# Mutating a minibinder against a Brucella prolyl isomerase

The target is a probable peptidyl-prolyl cis-trans isomerase from Brucella abortus biovar 1: ADPENTVILKLKDGDVALEIRPDLAPKHVAQIKKLVREGAYNGVAFHRVIPGFMAQTGDVKFGNMDKGFDAARVGTGGSNYPDLPAEFSKEPFVRGTVGMARSQNPNSANSQFFIMFDDGPFLNGQYTVVGKVVSGMDAVDKIKKGSEAENGAVKNPDKIIKATIEADTK

The starting design is a 72-residue minibinder: MTFEKFLELVEKDAKKRGFSDEEIKEALEDIEERWNKAEPYITSPKELKYFFLMIIAEYSPIGVPYEEVINQ

The predicted pose of the binder on its target:
């Protein structure tokens, strides 16, 4: 594994290693790495978690539980960096795939991403794949869930305790 | 709930919220294009619901009556 392209997420139930794929999504990966290195994801909620489907996080503007968490707006924010053009690929959405959240505009991804609990091929070609979980999927499985009735909204969510690039932690 | 019924709910809710006819048309065309790509992969009511929930989240500013989607 390439430590420069591995993000370590510290969660309450263990560390999660994400392999990120600049070959699939060079602009998205670059922005994620920049945000990780700036500490922007530290404290950010898993604000939308649908059991059996996916866990979403990365709203660095409204979702930071250590810095002015805004429950009414979480899910609508991103970083101060520009929105990213779509980088759709043939990489399928399977359990452990990491995809970039977007609005209705395909060129609107910014900082939010989601981790698949199960295969979701109905998403193929419609979201940018940035990578996959390579270890710690058991910790991902334990992320606090919302309900389908609330579109996955989570009361008192779990958070990314700390995000780092593996190469920086030697 | 069928995809056709879902589109009806999206249109109804968008009109209630005051979106223009042109904005609504563009949204429905986009959702239908997305459906055409997703539909061959959807093999269960659960996957259908997950697809709808992703669309609802992405069109939040327009507003989609997800209570009706979830309860159908």
């Amino acid at each position: 594994a390439d430590p420069e392209n591995t993000v370590i997420l510290k969660l309450k139930d263990g560390d999660v290693a994400l392999e990120i794929r600049p070959d699939l999504a060079p602009k998205h990966v670059a922005q994620i790495k920049k945000l990780v290195r700036e500490g922007a994801y530290n404290g950010v909620a898993f604000h939308r978690v649908i059991p059996g489907f996916m866990a979403q996080t990365g709203d660095v503007k409204f979702g930071n539980m250590d810095k002015g968490f805004d429950a009414a707006r979480v899910g609508t924010g991103g970083s101060n960096y520009p929105d990213l053009p779509a980088e759709f690929s043939k990489e399928p959405f399977v359990r452990g795939t990491v995809g970039m959240a977007r609005s209705q505009n395909p060129n609107s991804a910014n900082s939010q991403f989601f981790i698949m609990f199960d295969d979701g091929p109905f998403l193929n070609g419609q979201y940018t794949v940035v990578g996959k979980v390579v270890s710690g999927m058991d910790a991902v499985d334990k992320i606090k869930k919302g309900s389908e009735a609330e579109n996955g909204a989570v009361k008192n969510p779990d958070k990314i305790i700390k995000a780092t690039i593996e190469a920086d932690t030697k | 709930m069928t995809f056709e019924k879902f589109l009806e709910l999206v249109e109804k809710d968008a009109k209630k919220r005051g979106f223009s006819d042109e904005e609504i048309k563009e949204a429905l065309e986009d959702i239908e294009e997305r459906w055409n790509k997703a539909e061959p992969y959807i093999t269960s009511p659960k996957e259908l619901k997950y697809f709808f929930l992703m669309i609802i989240a992405e069109y939040s500013p327009i507003g989609v009556p997800y209570e009706e989607v979830i309860n159908q």

The site centres on a hydrophobic patch formed by target Ile50, Phe53, Phe114, Phe122 and Leu123. Polar target loops surround it, including Arg102 to Gln104, Asn124 to Tyr127 and Glu148 to Asn151. The binder lays helix 3 across the patch, with helices 2 and 4 on its flanks.

All structures here are computed, and each effect on binding is a prediction drawn from those models, not a measurement. Every variant is compared with the parent sequence, meaning the best design so far.

## Phenylalanine 51 to tryptophan, tyrosine 66 to alanine, glutamate 67 to aspartate

Binder Phe51 grazes target Phe122 and Gln126, binder Tyr66 rests on target Glu150, and binder Glu67 has no lasting partner. The combination is predicted to be slightly helpful and becomes the parent sequence.

The tryptophan settles against target Phe122, the alanine meets target Asn151, and the aspartate forms a backbone-to-backbone hydrogen bond with target Ala149. Smaller side chains may let helix 4 approach this loop.

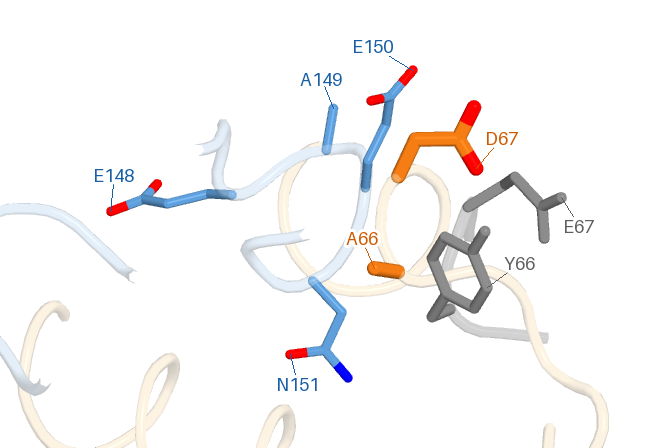
Tyrosine 66 to alanine and glutamate 67 to aspartate beside target Glu148 to Asn151, with old side chains gray, new ones orange and target residues blue. In every panel, a dashed line is a polar contact in that particular model; the text follows the consensus of the predictions, so the two can differ.

## Lysine 49 to tryptophan, tryptophan 51 to methionine, alanine 66 to histidine

Binder Lys49 forms a salt bridge with target Glu148, while binder Trp51 and Ala66 touch target Phe122 and Asn151, respectively. This variant is predicted to be very harmful.

The methionine still reaches target Phe122, but a hydrogen bond replaces the salt bridge and the histidine finds no stable contact. Several small losses may add up.

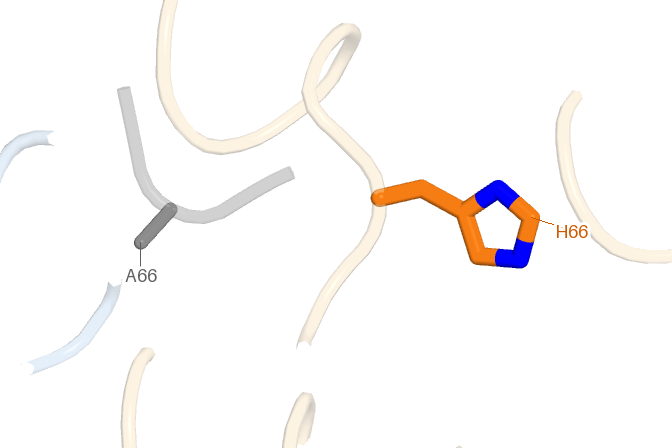
Alanine 66 to histidine, with the old binder overlaid on the new pose and no target residue near enough to draw.

## Tyrosine 50 to arginine, glutamate 58 to aspartate

Binder Tyr50 lies against target Ile50, Gly52, Phe53 and Phe122 and hydrogen-bonds to the target's Pro51 backbone. Binder Glu58 contacts target Arg102 to Gln104 and Tyr127. The pair is predicted to be harmless, but without a gain the parent sequence stays.

The arginine bonds to the backbone of target Pro51 and Gly52, and the aspartate preserves hydrogen bonds to target Gln104 and Tyr127. Both apparently cover their predecessors' main roles.

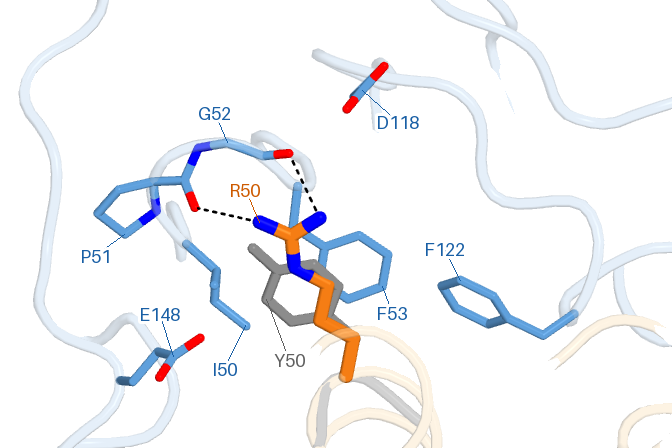
Tyrosine 50 to arginine near target Pro51, Gly52, Phe53 and Phe122.

## Tyrosine 50 to alanine, alanine 57 to threonine, glutamate 58 to phenylalanine

Binder Tyr50 and Glu58 hold the contacts just described, and binder Ala57 skims target Arg48 and Asn151. Together these mutations are predicted to be harmful.

The threonine reaches target Ser103, but alanine has no side-chain hydrogen bond to offer and the phenylalanine disengages. Losing polar anchors on both sides of the patch is a likely cause.

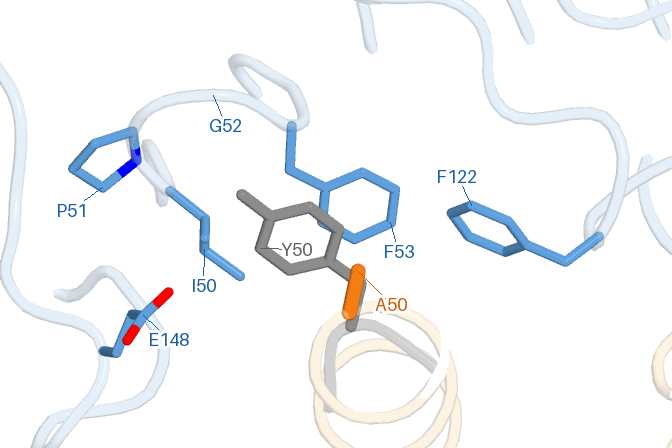
Tyrosine 50 to alanine near target Ile50 to Phe53 and Phe122.

## Glutamate 32 to lysine, leucine 53 to phenylalanine, isoleucine 70 to valine

Binder Glu32 makes no regular contact. Binder Leu53 touches target Ile50 and Asn151, and binder Ile70 touches target Glu148 and Ala149. The changes are predicted to be harmless and are not kept.

The phenylalanine retains backbone hydrogen bonds to target Arg48 and Asn151 and reaches target Glu148, while the valine loses target Ala149. Gains and losses may cancel.

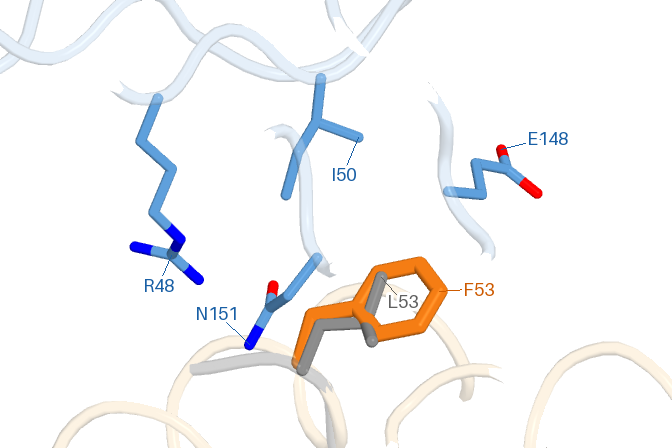
Leucine 53 to phenylalanine among target Arg48, Ile50, Glu148 and Asn151.

## Arginine 34 to serine, tyrosine 50 to phenylalanine

Binder Arg34 hydrogen-bonds to target Gln126 and Tyr127, close to the like charge of target Arg102. Binder Tyr50 bonds to target Pro51. Replacing both is predicted to be harmful.

The serine hardly reaches target Gln126. The phenylalanine keeps tyrosine's packing but, lacking the hydroxyl, loses its bond. The missing hydrogen bonds probably outweigh any relief from charge repulsion.

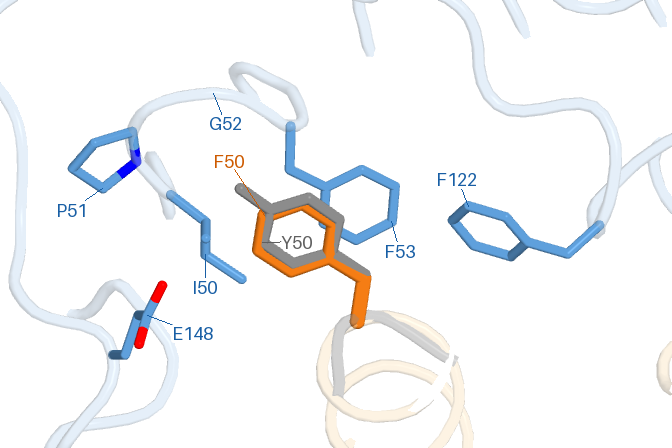
Tyrosine 50 to phenylalanine beside target Pro51, Phe53 and Phe122.

## Methionine 54 to glutamate, glutamate 58 to glutamine

Binder Met54 nestles among target Phe53, Phe114, Leu123 and Tyr127, and binder Glu58 bonds to target Gln104 and Tyr127. This pair is predicted to be harmful.

The glutamine keeps those bonds. The new glutamate gains a salt bridge with target Arg48 but retains only target Phe53 from the pocket. A salt bridge probably cannot repay the lost packing and the cost of placing charge in greasy surroundings.

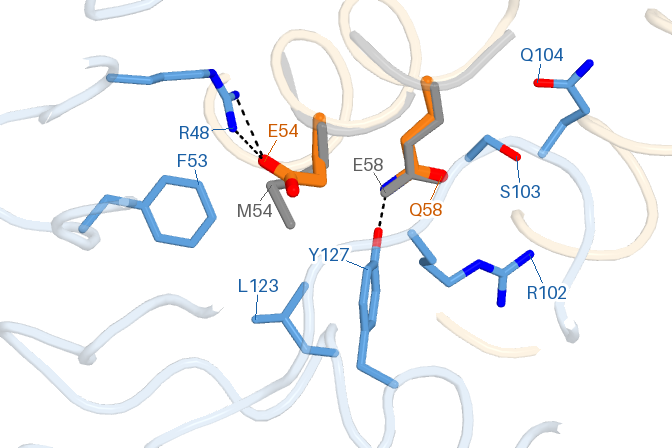
Methionine 54 to glutamate and glutamate 58 to glutamine near target Arg48, Phe53, Gln104 and Tyr127.

## Lysine 25 to glutamine, leucine 53 to phenylalanine, glutamate 58 to aspartate

Binder Lys25 has no consistent partner, binder Leu53 touches target Ile50 and Asn151, and binder Glu58 lies along target Arg102 to Gln104. Predicted to be harmless, the variant leaves the parent sequence in place.

The phenylalanine again adds target Glu148, and the aspartate gives up target Arg102. Both positions keep their hydrogen bonds, which may explain the tolerance.

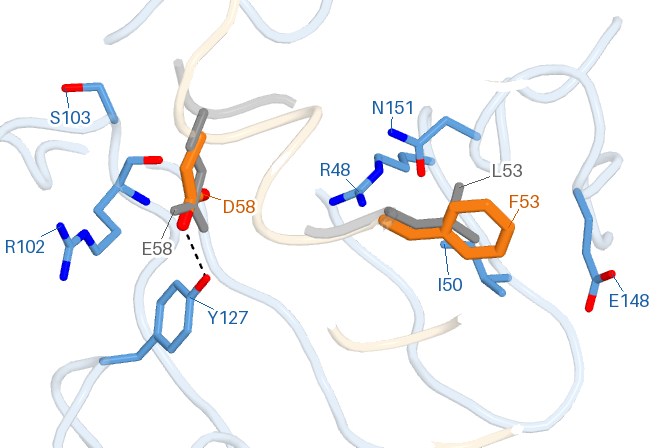
Leucine 53 to phenylalanine and glutamate 58 to aspartate near target Arg48, Ile50, Ser103 and Tyr127.

## Tyrosine 50 to phenylalanine, alanine 66 to tyrosine, aspartate 67 to glutamate

Binder Tyr50, Ala66 and Asp67 engage target Pro51, Asn151 and Ala149, respectively. These mutations, two of them reversions, are predicted to be harmful.

The phenylalanine loses the bond to target Pro51, and neither restored residue holds the target. Either loss could be responsible.

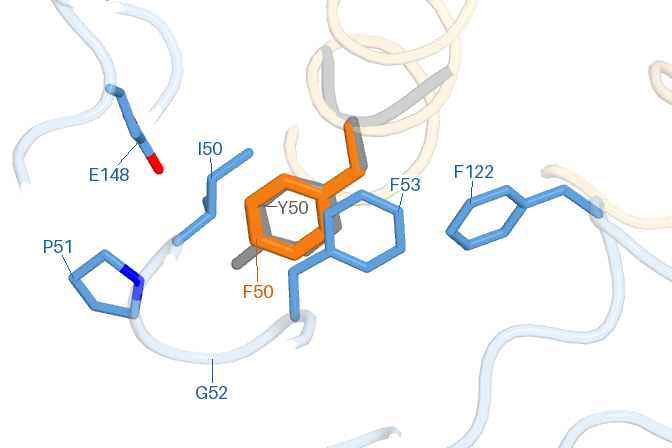
Tyrosine 50 to phenylalanine against target Ile50 to Phe53 and Phe122.

## Glutamate 47 to aspartate, glutamate 58 to aspartate

Binder Glu47 leans on target Phe122, and binder Glu58 on target Arg102, Ser103 and Tyr127. Shortening both is predicted to be slightly helpful, and they are carried forward.

Binder Asp47 still touches target Phe122, while binder Asp58 keeps its hydrogen bonds and leaves target Arg102. The contacts do not explain the gain, and earlier variants with binder Asp58 show none.

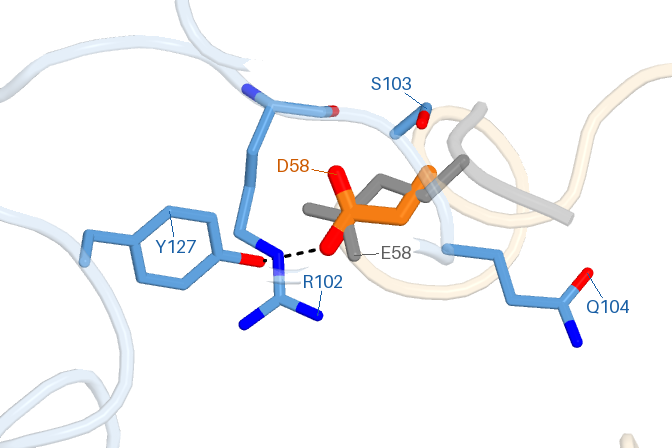
Glutamate 58 to aspartate beside target Arg102, Ser103, Gln104 and Tyr127.

## Tyrosine 50 to lysine, proline 61 to glutamate, isoleucine 70 to valine

Binder Tyr50 spans target Ile50 to Phe53 and Phe122, binder Pro61 lies in a loop without firm contacts, and binder Ile70 meets target Glu148 and Ala149. The set is predicted to be helpful and becomes the parent sequence.

The lysine bonds to the backbone of target Gly52 and lies against target Phe53 and Phe122, plausibly suiting its hydrocarbon stem and polar tip. The glutamate stays free and the valine keeps both contacts. No single mutation can take the credit.

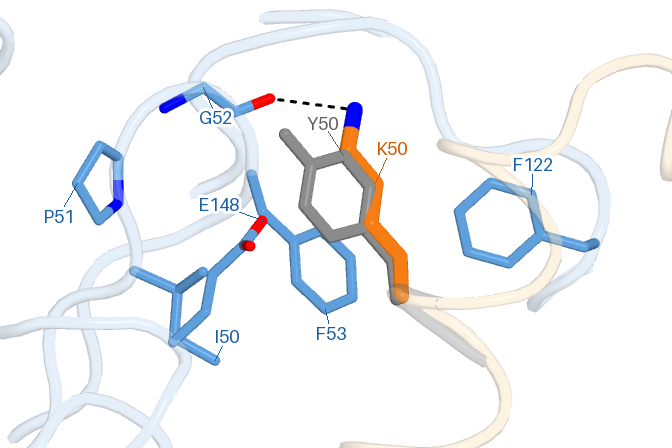
Tyrosine 50 to lysine near target Gly52, Phe53 and Phe122.

## Lysine 37 to isoleucine, aspartate 47 to glutamate, lysine 50 to tyrosine

Binder Lys37 brushes target Gln126, binder Asp47 touches target Phe122, and binder Lys50 bonds to target Gly52. This variant is predicted to be harmless and is not adopted.

The isoleucine rests on target Gln126, the glutamate keeps target Phe122, and the tyrosine recovers its bond to target Pro51. Tyrosine and lysine may therefore serve similarly, although the accompanying mutations could mask a difference.

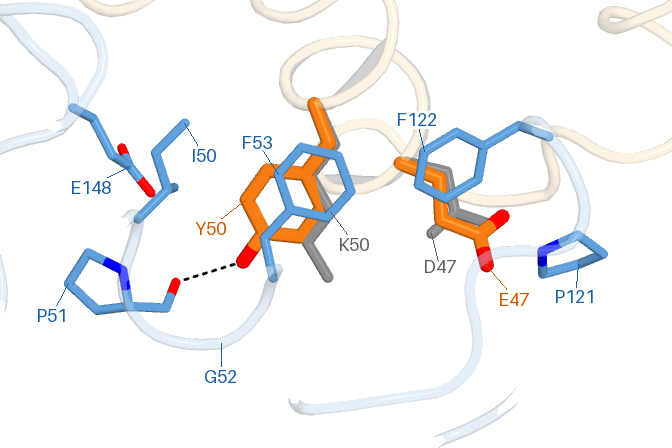
Lysine 50 to tyrosine and aspartate 47 to glutamate near target Pro51, Phe53, Pro121 and Phe122.

## Glutamate 8 to lysine, phenylalanine 19 to valine, lysine 37 to methionine

Binder Glu8 and Phe19 have no sustained target contact, and binder Lys37 only just reaches target Gln126. The trio is predicted to be harmful.

The methionine gains packing with target Gly125 and Gln126, while binder Asp67 loses packing with target Ala149. These contacts give no clear explanation, though shrinking binder Phe19 might weaken the binder's own fold.

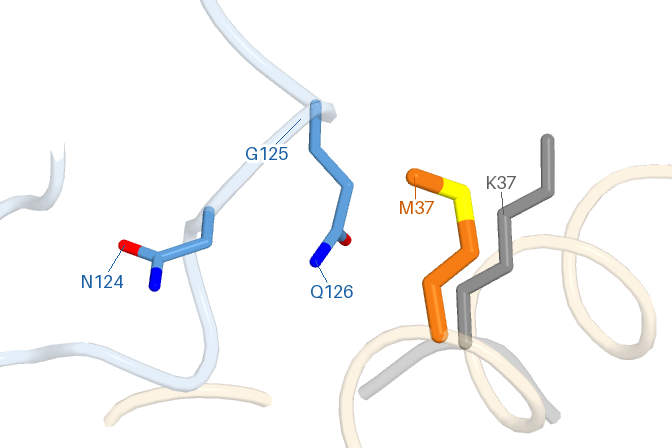
Lysine 37 to methionine beside target Asn124, Gly125 and Gln126.

## Tryptophan 51 to asparagine, alanine 66 to tyrosine, aspartate 67 to tryptophan

Binder Trp51, Ala66 and Asp67 sit against target Phe122, Asn151 and Ala149, respectively. Changing all three is predicted to be very harmful.

The tyrosine gains contacts along target Ala149 to Asn151, but the asparagine scarcely meets target Phe122 and the new tryptophan loses the backbone bond to target Ala149. Thinner packing around target Phe122 and a poorer fit for helix 4 may both contribute.

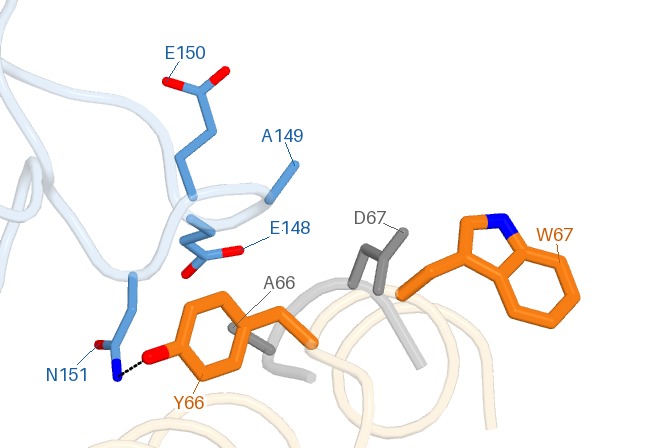
Alanine 66 to tyrosine and aspartate 67 to tryptophan beside target Glu148 to Asn151.

## Alanine 38 to isoleucine, lysine 50 to glutamine

Binder Ala38 and Lys50 both touch target Phe122, and the lysine bonds to target Gly52. The mutations are predicted to be harmless, and the parent sequence stands.

The isoleucine adds contact with target Gln126. The glutamine reproduces lysine's contacts, suggesting that hydrogen bonding matters more here than positive charge.

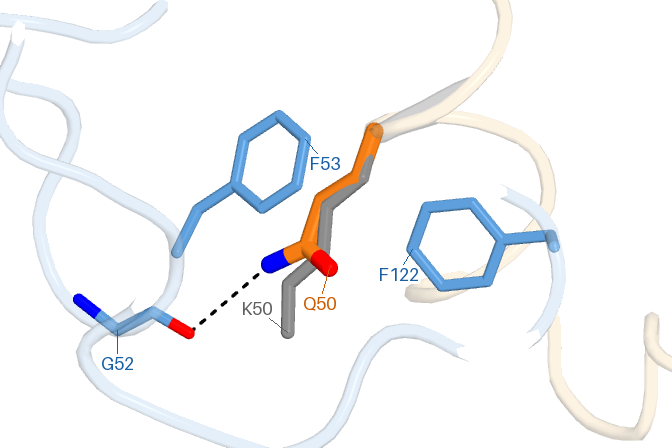
Lysine 50 to glutamine near target Gly52, Phe53 and Phe122.

## Leucine 53 to asparagine, isoleucine 56 to leucine

Binder Leu53 now touches target Ile50, Glu148 and Asn151, while binder Ile56 grazes target Asn151. The pair is predicted to be harmful.

The asparagine's side chain bonds to target Arg48 and Asn151 but packs less widely, and the new leucine has no stable partner. The salt bridge to target Glu148 and binder Asp67's bond to target Ala149 also disappear, suggesting a looser hold on that loop.

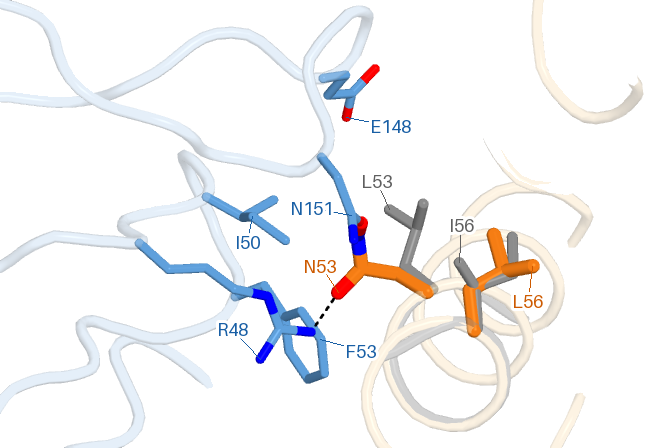
Leucine 53 to asparagine and isoleucine 56 to leucine near target Arg48, Ile50, Glu148 and Asn151.

## The resulting design

The best design overall is: MTFEKFLELVEKDAKKRGFSDEEIKEALEDIEERWNKAEPYITSPKDLKKWFLMIIADYSEIGVPADEVVNQ

It carries Asp47, Lys50, Trp51, Asp58, Glu61, Ala66, Asp67 and Val70. Together these mutations are predicted to be very helpful relative to the start, and the interface is modelled with confidence.

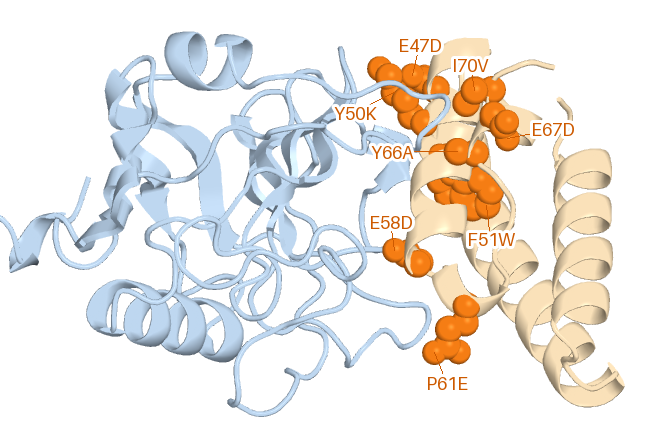
The final complex, with the target pale blue, the binder pale orange and side chains that differ from the start as orange spheres.

## What this target wants from a binder

Because every variant combines mutations, preferences at single positions are inferences. At the centre, the predictions favor hydrophobic binder residues: methionine at 54 in the pocket, leucine or phenylalanine at 53, and tryptophan at 51 against target Phe122.

At binder position 50 they favor a side chain that packs and also donates a hydrogen bond to the backbone of target Pro51 or Gly52, as lysine, tyrosine, arginine and glutamine do. Around the rim they favor binder Arg34 facing target Gln126 and Tyr127, binder Lys49 paired with target Glu148, and aspartate or glutamate at binder position 58. Compact binder Ala66 and Asp67 suit the target loop around Ala149.

The predictions argue against a charge at binder position 54, asparagine at 51 or 53, alanine or phenylalanine at 50, phenylalanine at 58, and bulky residues at 66 and 67.